Interviewer: The target is a DUF4259 domain-containing protein from Actinomycetes: MNTPMEATRSAVAQVWQGVLDGTISRDEAHRWAAPWVEGDSGVEDPMTNSGLQHLHGFDLVWVDDARTTVRHGGGGLPAHTRTDVQQAFAAWRTACDSYDADPAGYLRRVKAAALAALSEESR

The starting binder is a nanobody, numbered sequentially rather than by an antibody scheme: QVQLQESGGGLVQAGGSLRLSCAASEHTLRILIMGWFRQAPGKEREFVAAIFWNTGAKYYADSVKGRFTISRDNAKRTQYLQMSSLKPEDTAVYYCAATNYPGNLKDESDYKYWGQGTQVTVSS

The predicted pose of the binder on its target:
């Protein structure tokens, strides 16, 4: 059962999907994740922890037109587009599967993906 | 409390490439932004690049745009900086930085955690 008192993979996925569907605001997702990200909650699963850190940051907004300064919540242009949030969700779900199948292999694959991103054209 | 460890610096000829790495300790539970700064002798430390940890969105100083690329390995709390088309002007100590608070991406005072630095020397 998913409750506000527990941080599980299914809870992370539900909140993330809610952000994408517009049923959960980015501010709500930030507030939901904050106790575990900002506190010492004892969450053991590294994929749950990774998801919580993503959700904690989706509420960032630019406070200036030059896009140099961000803040949690409030008015401003989102620092992360909906596409950014969607792509991160897909990557996180793939990471969960990869980690579960072969935790050591997961570390190799994530490193390889990070290095491959360095070889692509400027973004 | 938080430790960042840089690696990958060294000596390289102009036009060459280097890849820097920066790993955060397991005690770094929350990262919003990681970045790189550099300091040449006799100069102030300057912003190089930053990456939003959750999405991988990237930002660069104008002086390195198109030549440097930042990425991250979310699973190991490690970021990378690929430096290409290196110039003697890129010679500096490069510092990894991180923050768990929002702020100005280009302002070193808004980064809470710092590595000890790694030397990059580009010979002409």
């Amino acid at each position: 059962m998913n409750t506000p008192m527990e941080a599980t993979r299914s809870a992370v996925a539900q909140v993330w999907q809610g952000v994408l569907d517009g049923t959960i605001s980015r501010d709500e997702a930030h507030r939901w994740a904050a106790p575990w990200v900002e506190g010492d909650s004892g969450v053991e699963d590294p994929m749950t922890n990774s998801g919580l850190q993503h959700l904690h940051g989706f509420d960032l907004v630019w406070v200036d037109d030059a896009r140099t300064t961000v803040r949690h919540g409030g008015g401003g242009l989102p620092a992360h587009t909906r596409t950014d949030v969607q792509q991160a969700f897909a990557a996180w779900r793939t990471a969960c599967d990869s980690y579960d199948a072969d935790p050591a292999g997961y570390l190799r694959r994530v490193k390889a993906a990070a290095l491959a991103a360095l070889s692509e054209e400027s973004r | 409390q938080v430790q960042l460890q840089e690696s990958g610096g060294g000596l390289v000829q102009a036009g060459g490439s280097l890849r820097l790495s920066c790993a955060a300790s397991e005690h770094t539970l929350r990262i919003l932004i990681m970045g790189w700064f550099r300091q040449a002798p006799g100069k102030e430390r300057e912003f190089v690049a930053a990456i939003f940890w959750n999405t991988g969105a990237k930002y660069y100083a104008d002086s390195v745009k198109g030549r440097f690329t930042i990425s991250r390995d979310n699973a190991k709390r490690t970021q990378y900086l690929q430096m290409s088309s290196l110039k003697p002007e890129d010679t500096a100590v490069y510092y990894c930085a991180a923050t768990n608070y929002p702020g100005n991406l280009k302002d070193e005072s808004d980064y809470k955690y710092w590595g000890q630095g790694t030397q990059v020397t580009v010979s002409s």

What is the site like?

Designer: Every structure and outcome here is computed, and none is measured. The binder's CDR2 meets target His54, Phe58, Leu60, Trp62 and His80, while CDR1 reaches target Val37, Glu38 and Leu60. CDR3 runs along target Thr68 to His72, and the framework lies against a helix bearing target Ala114, Leu115 and Leu118.

Interviewer: Does T28I+R30N+N54L+P102A strengthen or weaken the predicted complex?

Designer: It weakens it greatly, leaving no reliable pose. Binder Asn54 hydrogen-bonds to target His54 and His80, and leucine has no polar side chain to offer them. That may matter, but the changes also shrink binder Arg30 and Pro102, both in contact, so no single one can be blamed.

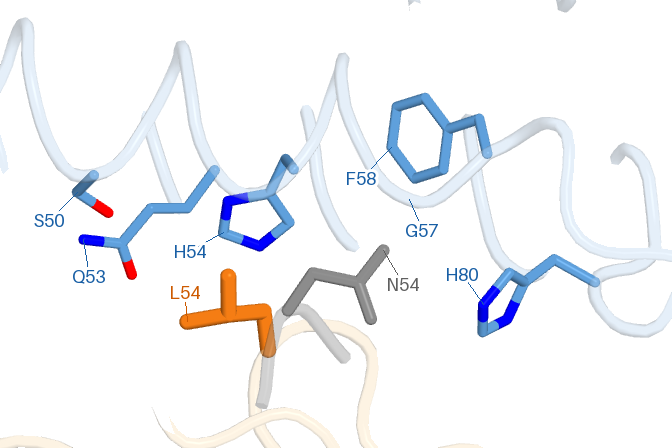
N54L near target Gln53, His54, Phe58 and His80, with the old side chain gray, the new one orange and target residues blue. Throughout, dashed lines are the polar contacts of just the one model drawn; the discussion ignores those that don't recur across predictions.

Interviewer: Judge the G103Y mutant: does predicted binding drop?

Designer: Yes, steeply. Binder Gly103 forms a backbone hydrogen bond with target Val70, and with tyrosine the binder cannot be placed with confidence. The loop may need a backbone shape that glycine adopts most easily.

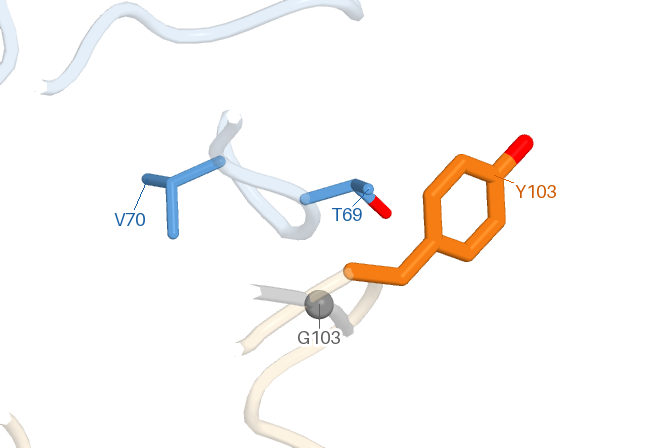
G103Y laid onto the earlier pose, beside target Thr69 and Val70.

Interviewer: Give me a call on L32T: keep, cut, or indifferent?

Designer: Cut; modelled binding is much worse. Binder Leu32 rests against target Leu60, and the mutant has no dependable pose. Threonine is probably too short and polar for that hydrophobic contact.

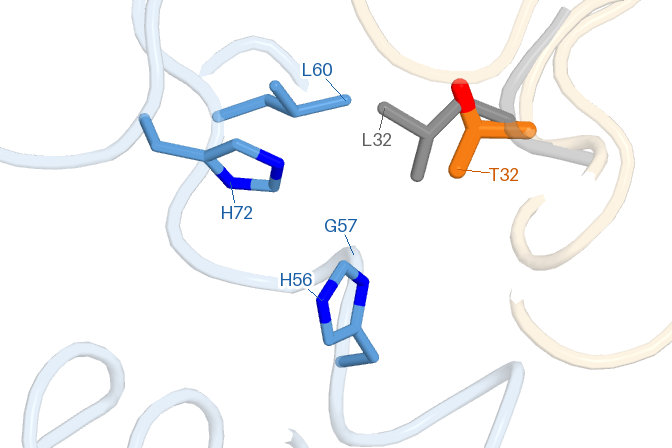
L32T laid onto the earlier pose, near target His56, Leu60 and His72.

Interviewer: Choose one label for R30Q+L32I+F52H+N54L: beneficial, detrimental, or neutral.

Designer: Detrimental, in the prediction. The binder sits differently, and none of the new residues holds a steady contact. Losing binder Phe52, which nestles among target Leu60, Trp62, Val70 and His80, is one plausible contributor.

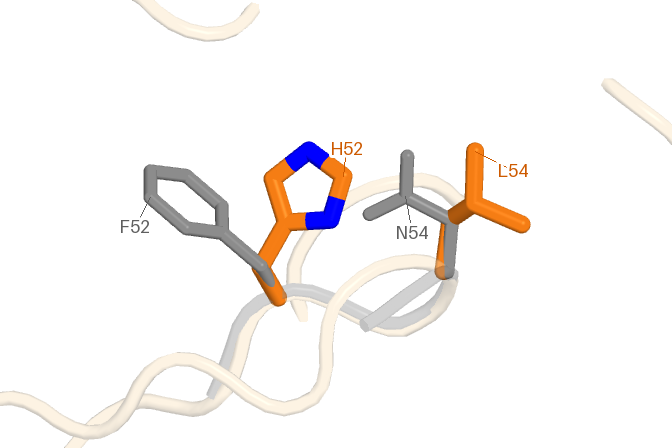
N54L and F52H, with the old binder laid onto the new pose and no target residue close enough to draw.

Interviewer: What is the expected outcome of L32P+T55S+Y59F+G103A?

Designer: Probably much diminished binding, with no convincing pose. The original residues touch target Leu60, His80, Trp62 and Val70, so all three binder loops are disturbed together. Proline might also distort CDR1.

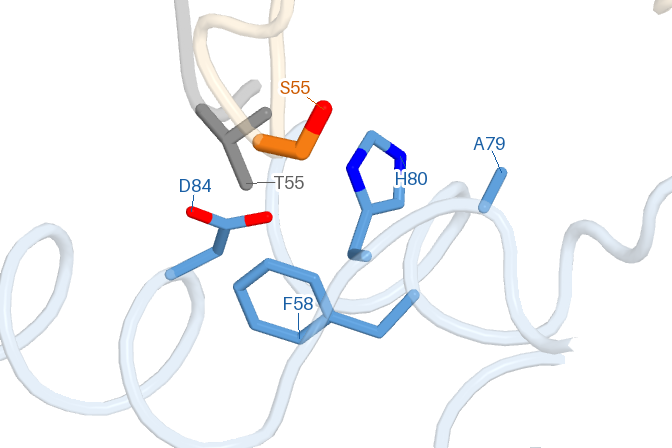
T55S laid onto the earlier pose, near target Phe58, His80 and Asp84.

Interviewer: Does T55I strengthen or weaken the complex?

Designer: It is predicted to strengthen it, and becomes the running best. Binder Thr55 touches target Phe58, His80 and Asp84 and hydrogen-bonds to His80. Isoleucine gives up that bond and lies against target Ala79 and His80. More hydrophobic surface may suit this spot, though contacts also disappear elsewhere, so the gain is not fully explained.

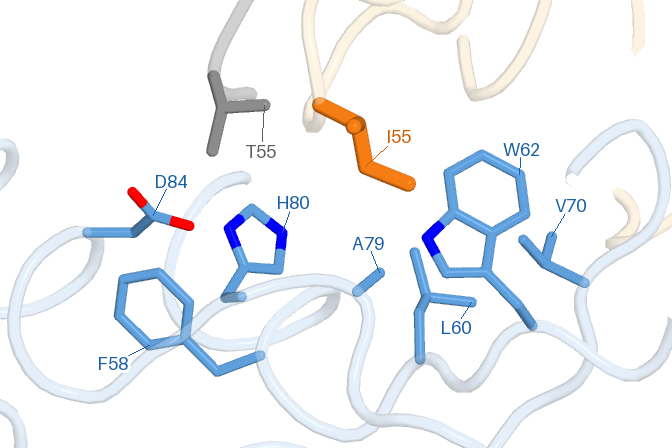
T55I among target Phe58, Trp62, Ala79, His80 and Asp84.

Interviewer: Judge P102L+G103I: does binding drop?

Designer: Yes, predicted binding falls sharply, and the placement becomes uncertain. Binder Pro102 lies over target Val70, Arg71 and His72, next to the backbone bond from binder Gly103. Bulkier residues may be unable to follow the same path.

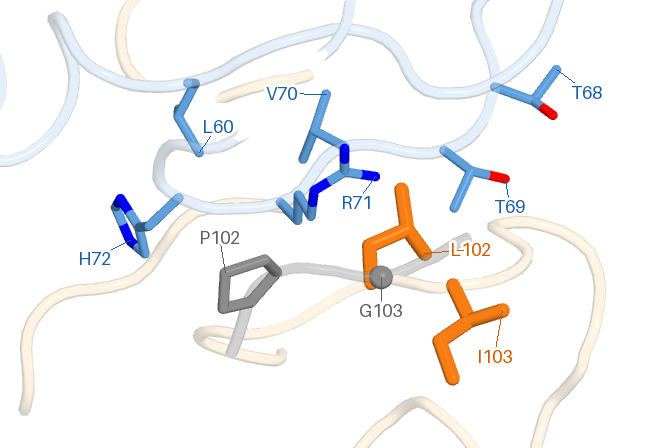
P102L and G103I laid onto the earlier pose, by target Leu60 and Thr68 to His72.

Interviewer: Your call on N54L+I55T+Y101E+P102A: keep, cut, or indifferent?

Designer: Cut; expected binding worsens greatly, with no trustworthy pose. The mutant undoes the helpful isoleucine and replaces binder Asn54, which now hydrogen-bonds to the backbone of target Gln53. Either could hurt, and the CDR3 changes cannot be judged separately.

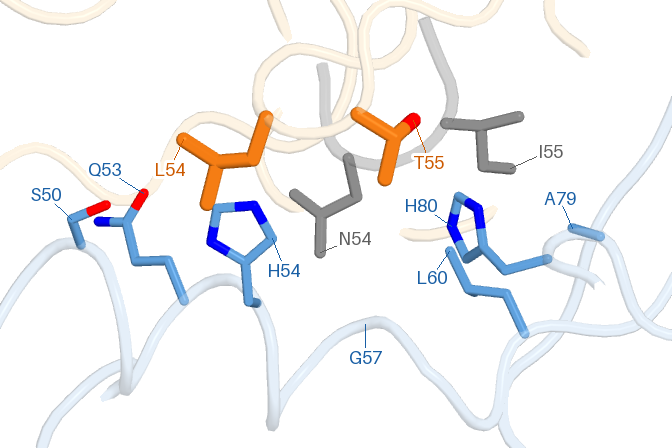
N54L and I55T near target Gln53, His54, Ala79 and His80.

Interviewer: Is A57N+P102A beneficial, detrimental, or neutral?

Designer: Beneficial, as modelled, and both changes join the running best. Binder Ala57 has no lasting contact, whereas asparagine hydrogen-bonds to target His80 and Asp84. Binder Ala102 keeps target Val70 and Arg71 but loses His72, and binder Phe52 regains target His80. The new polar bonds are a plausible cause, though not isolated. P102A also appears in earlier losing mutants, so a poor combination need not condemn each member.

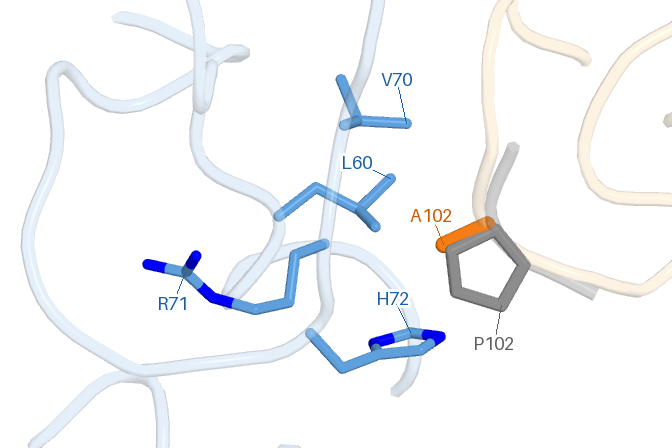
P102A beside target Leu60, Val70, Arg71 and His72.

Interviewer: What outcome is expected for Y59E+L105R?

Designer: Probably far weaker binding, and no clear pose emerges. Binder Tyr59 and Leu105 both lean on target Trp62. Charged replacements likely cover that large ring less well.

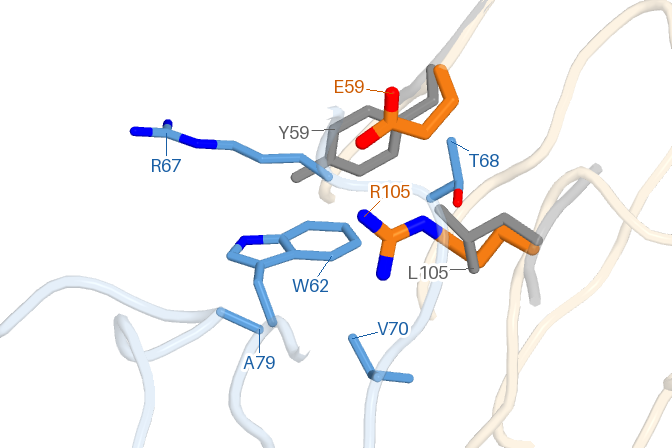
Y59E and L105R laid onto the earlier pose, around target Trp62, Arg67 and Thr68.

Interviewer: Does G103W strengthen or weaken the modelled complex?

Designer: It weakens it greatly. The backbone bond to target Val70 survives, so that bond alone is not enough. Farther off, binder Asn57 loses its bond to target His80, and binder Asn54 shifts from target Gln53 toward His54. Replacing glycine may alter how the whole binder sits.

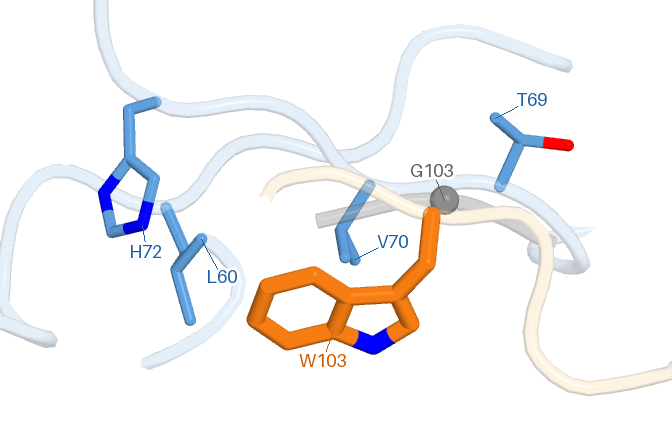
G103W near target Leu60, Thr69, Val70 and His72.

Interviewer: Judge R30P+I55L: does predicted binding drop?

Designer: Yes, by a lot. Binder Pro30 contacts target Val37 and Glu38, which arginine now only grazes. However, binder Ile55 sits against target Phe58, His80 and Asp84 in the running best, and leucine trades Phe58 and Asp84 for Trp62 and Ala79. Binder Phe52 also loses target Leu60 and His80, suggesting a poorer CDR2 fit.

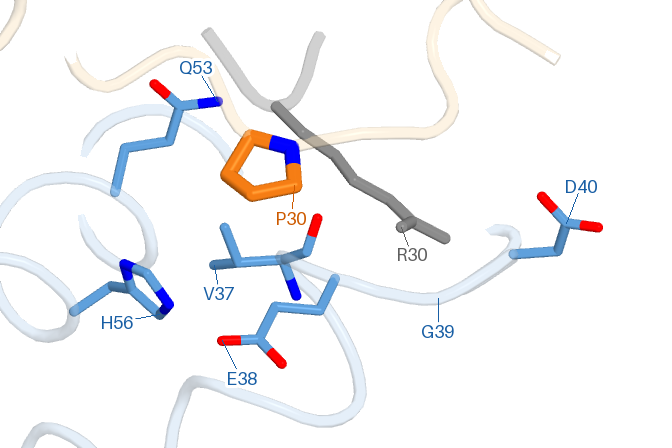
R30P near target Val37, Glu38 and Gln53.

Interviewer: Keep, cut, or indifferent on R30V+N54T+G103W+L105M?

Designer: Cut; computed binding is far worse. Binder Val30 touches target Val37 and Gln53, but binder Thr54 lacks asparagine's hydrogen bonds, and binder Met105 loses target Trp62. G103W is already harmful alone, so the cost of the others is unclear.

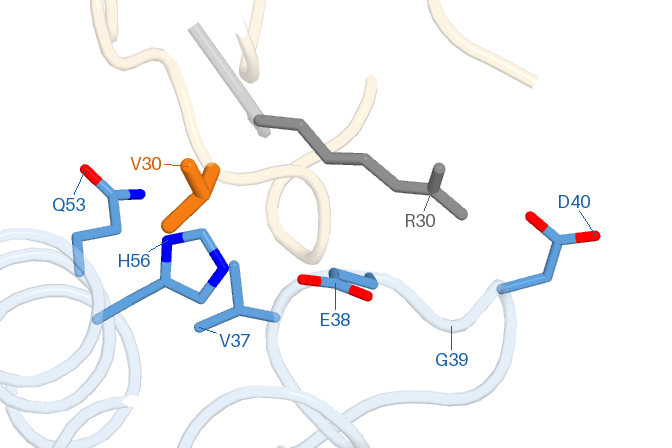
R30V near target Val37, Glu38 and Gln53.

Interviewer: Choose a label for R30N+I33L+Y101E+K106R: beneficial, detrimental, or neutral.

Designer: Beneficial in the prediction, making this the running best. Binder Asn30 settles against target Val37, where arginine's contact is marginal. Binder Arg106 touches target Thr68 as lysine does, and binder Asn104 gains target Thr69. Binder Leu33 and Glu101 make no stable contact. These small shifts do not reveal which change helps.

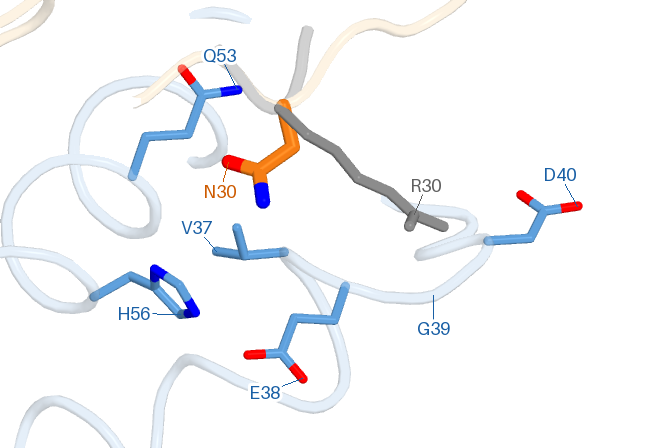
R30N near target Val37, Glu38 and Gln53.

Interviewer: What is the expected outcome of I55L+G103S?

Designer: Probably diminished binding. Binder Ser103 keeps the bond to target Val70, but binder Leu55 again loses target Phe58 and Asp84. Isoleucine's branching may fit better there, although losing glycine could also account for the drop.

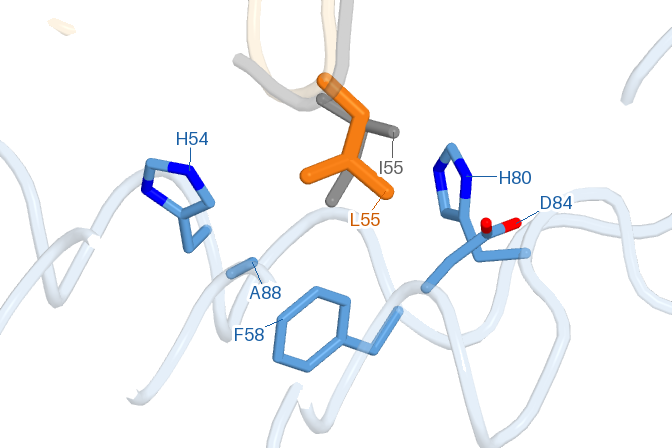
I55L near target Phe58, His80 and Asp84.

Interviewer: Does G103A alone strengthen or weaken the complex?

Designer: It is predicted to weaken it. The backbone bond persists, yet binder Ala102, Asn104 and Arg106 lose contact with target Val70, Thr69 and Thr68, respectively. Even a methyl group seems to disturb CDR3, despite added contacts in the other loops.

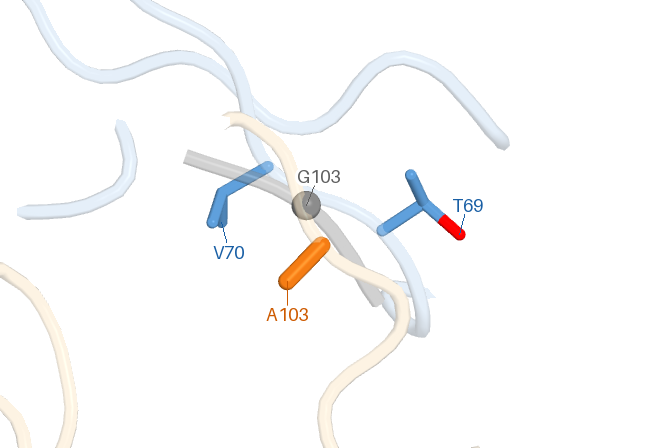
G103A beside target Thr69 and Val70.

Interviewer: Judge F52M+Y59H: does binding drop?

Designer: Yes, modelled binding drops. Binder Met52 keeps target Trp62 and Val70 but loses Leu60 and His80, while binder His59 only brushes target Trp62 and Arg67. The larger aromatic rings probably fill this patch better.

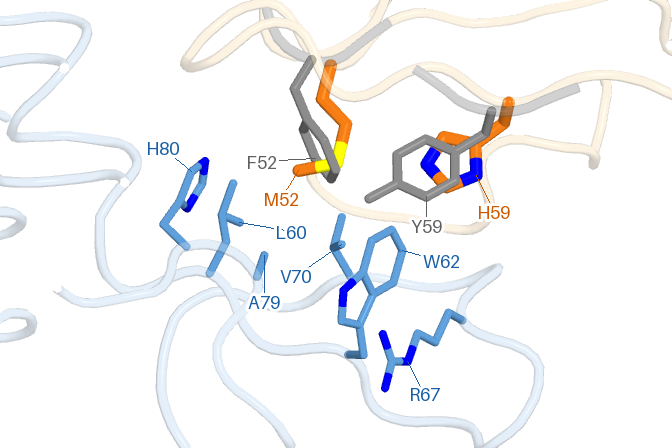
F52M and Y59H near target Leu60, Trp62, Arg67, Val70 and His80.

Interviewer: Which design comes out best overall?

Designer: The one carrying R30N+I33L+T55I+A57N+Y101E+P102A+K106R, predicted to bind far better than the start, with a confidently modelled interface: QVQLQESGGGLVQAGGSLRLSCAASEHTLNILLMGWFRQAPGKEREFVAAIFWNIGNKYYADSVKGRFTISRDNAKRTQYLQMSSLKPEDTAVYYCAATNEAGNLRDESDYKYWGQGTQVTVSS

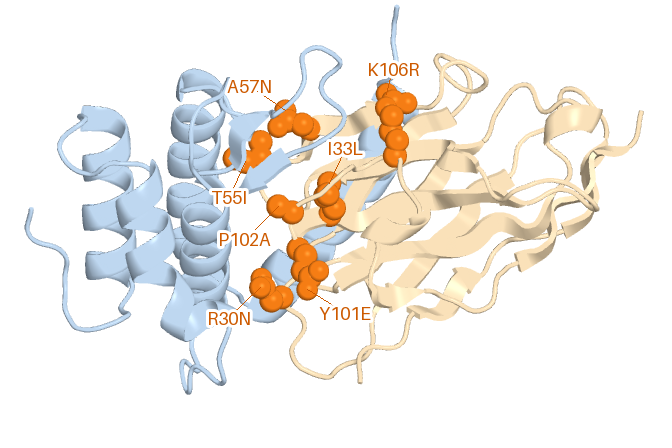
The final complex, with the target pale blue, the binder pale orange and side chains that differ from the start as orange spheres.

Interviewer: What does this target want from a binder?

Designer: The predictions favor hydrophobic cover for target Leu60 and Trp62, supplied by binder Leu32, Phe52, Tyr59 and Leu105. Around target His54, His80 and Asp84, they favor binder Ile55 flanked by the hydrogen-bonding Asn54 and Asn57. They also favor binder Gly103, where CDR3 pairs its backbone with target Val70. Of these positions, only 32, 55 and 103 are tested singly.

Binder positions 30, 102 and 106 accept some change, and the framework contacts around target Leu118 persist but are untested. The predictions disfavor every replacement tried for binder Gly103 and threonine at 32. With less certainty, they also disfavor replacing binder Phe52 or Asn54, leucine at 55, and charges beside target Trp62.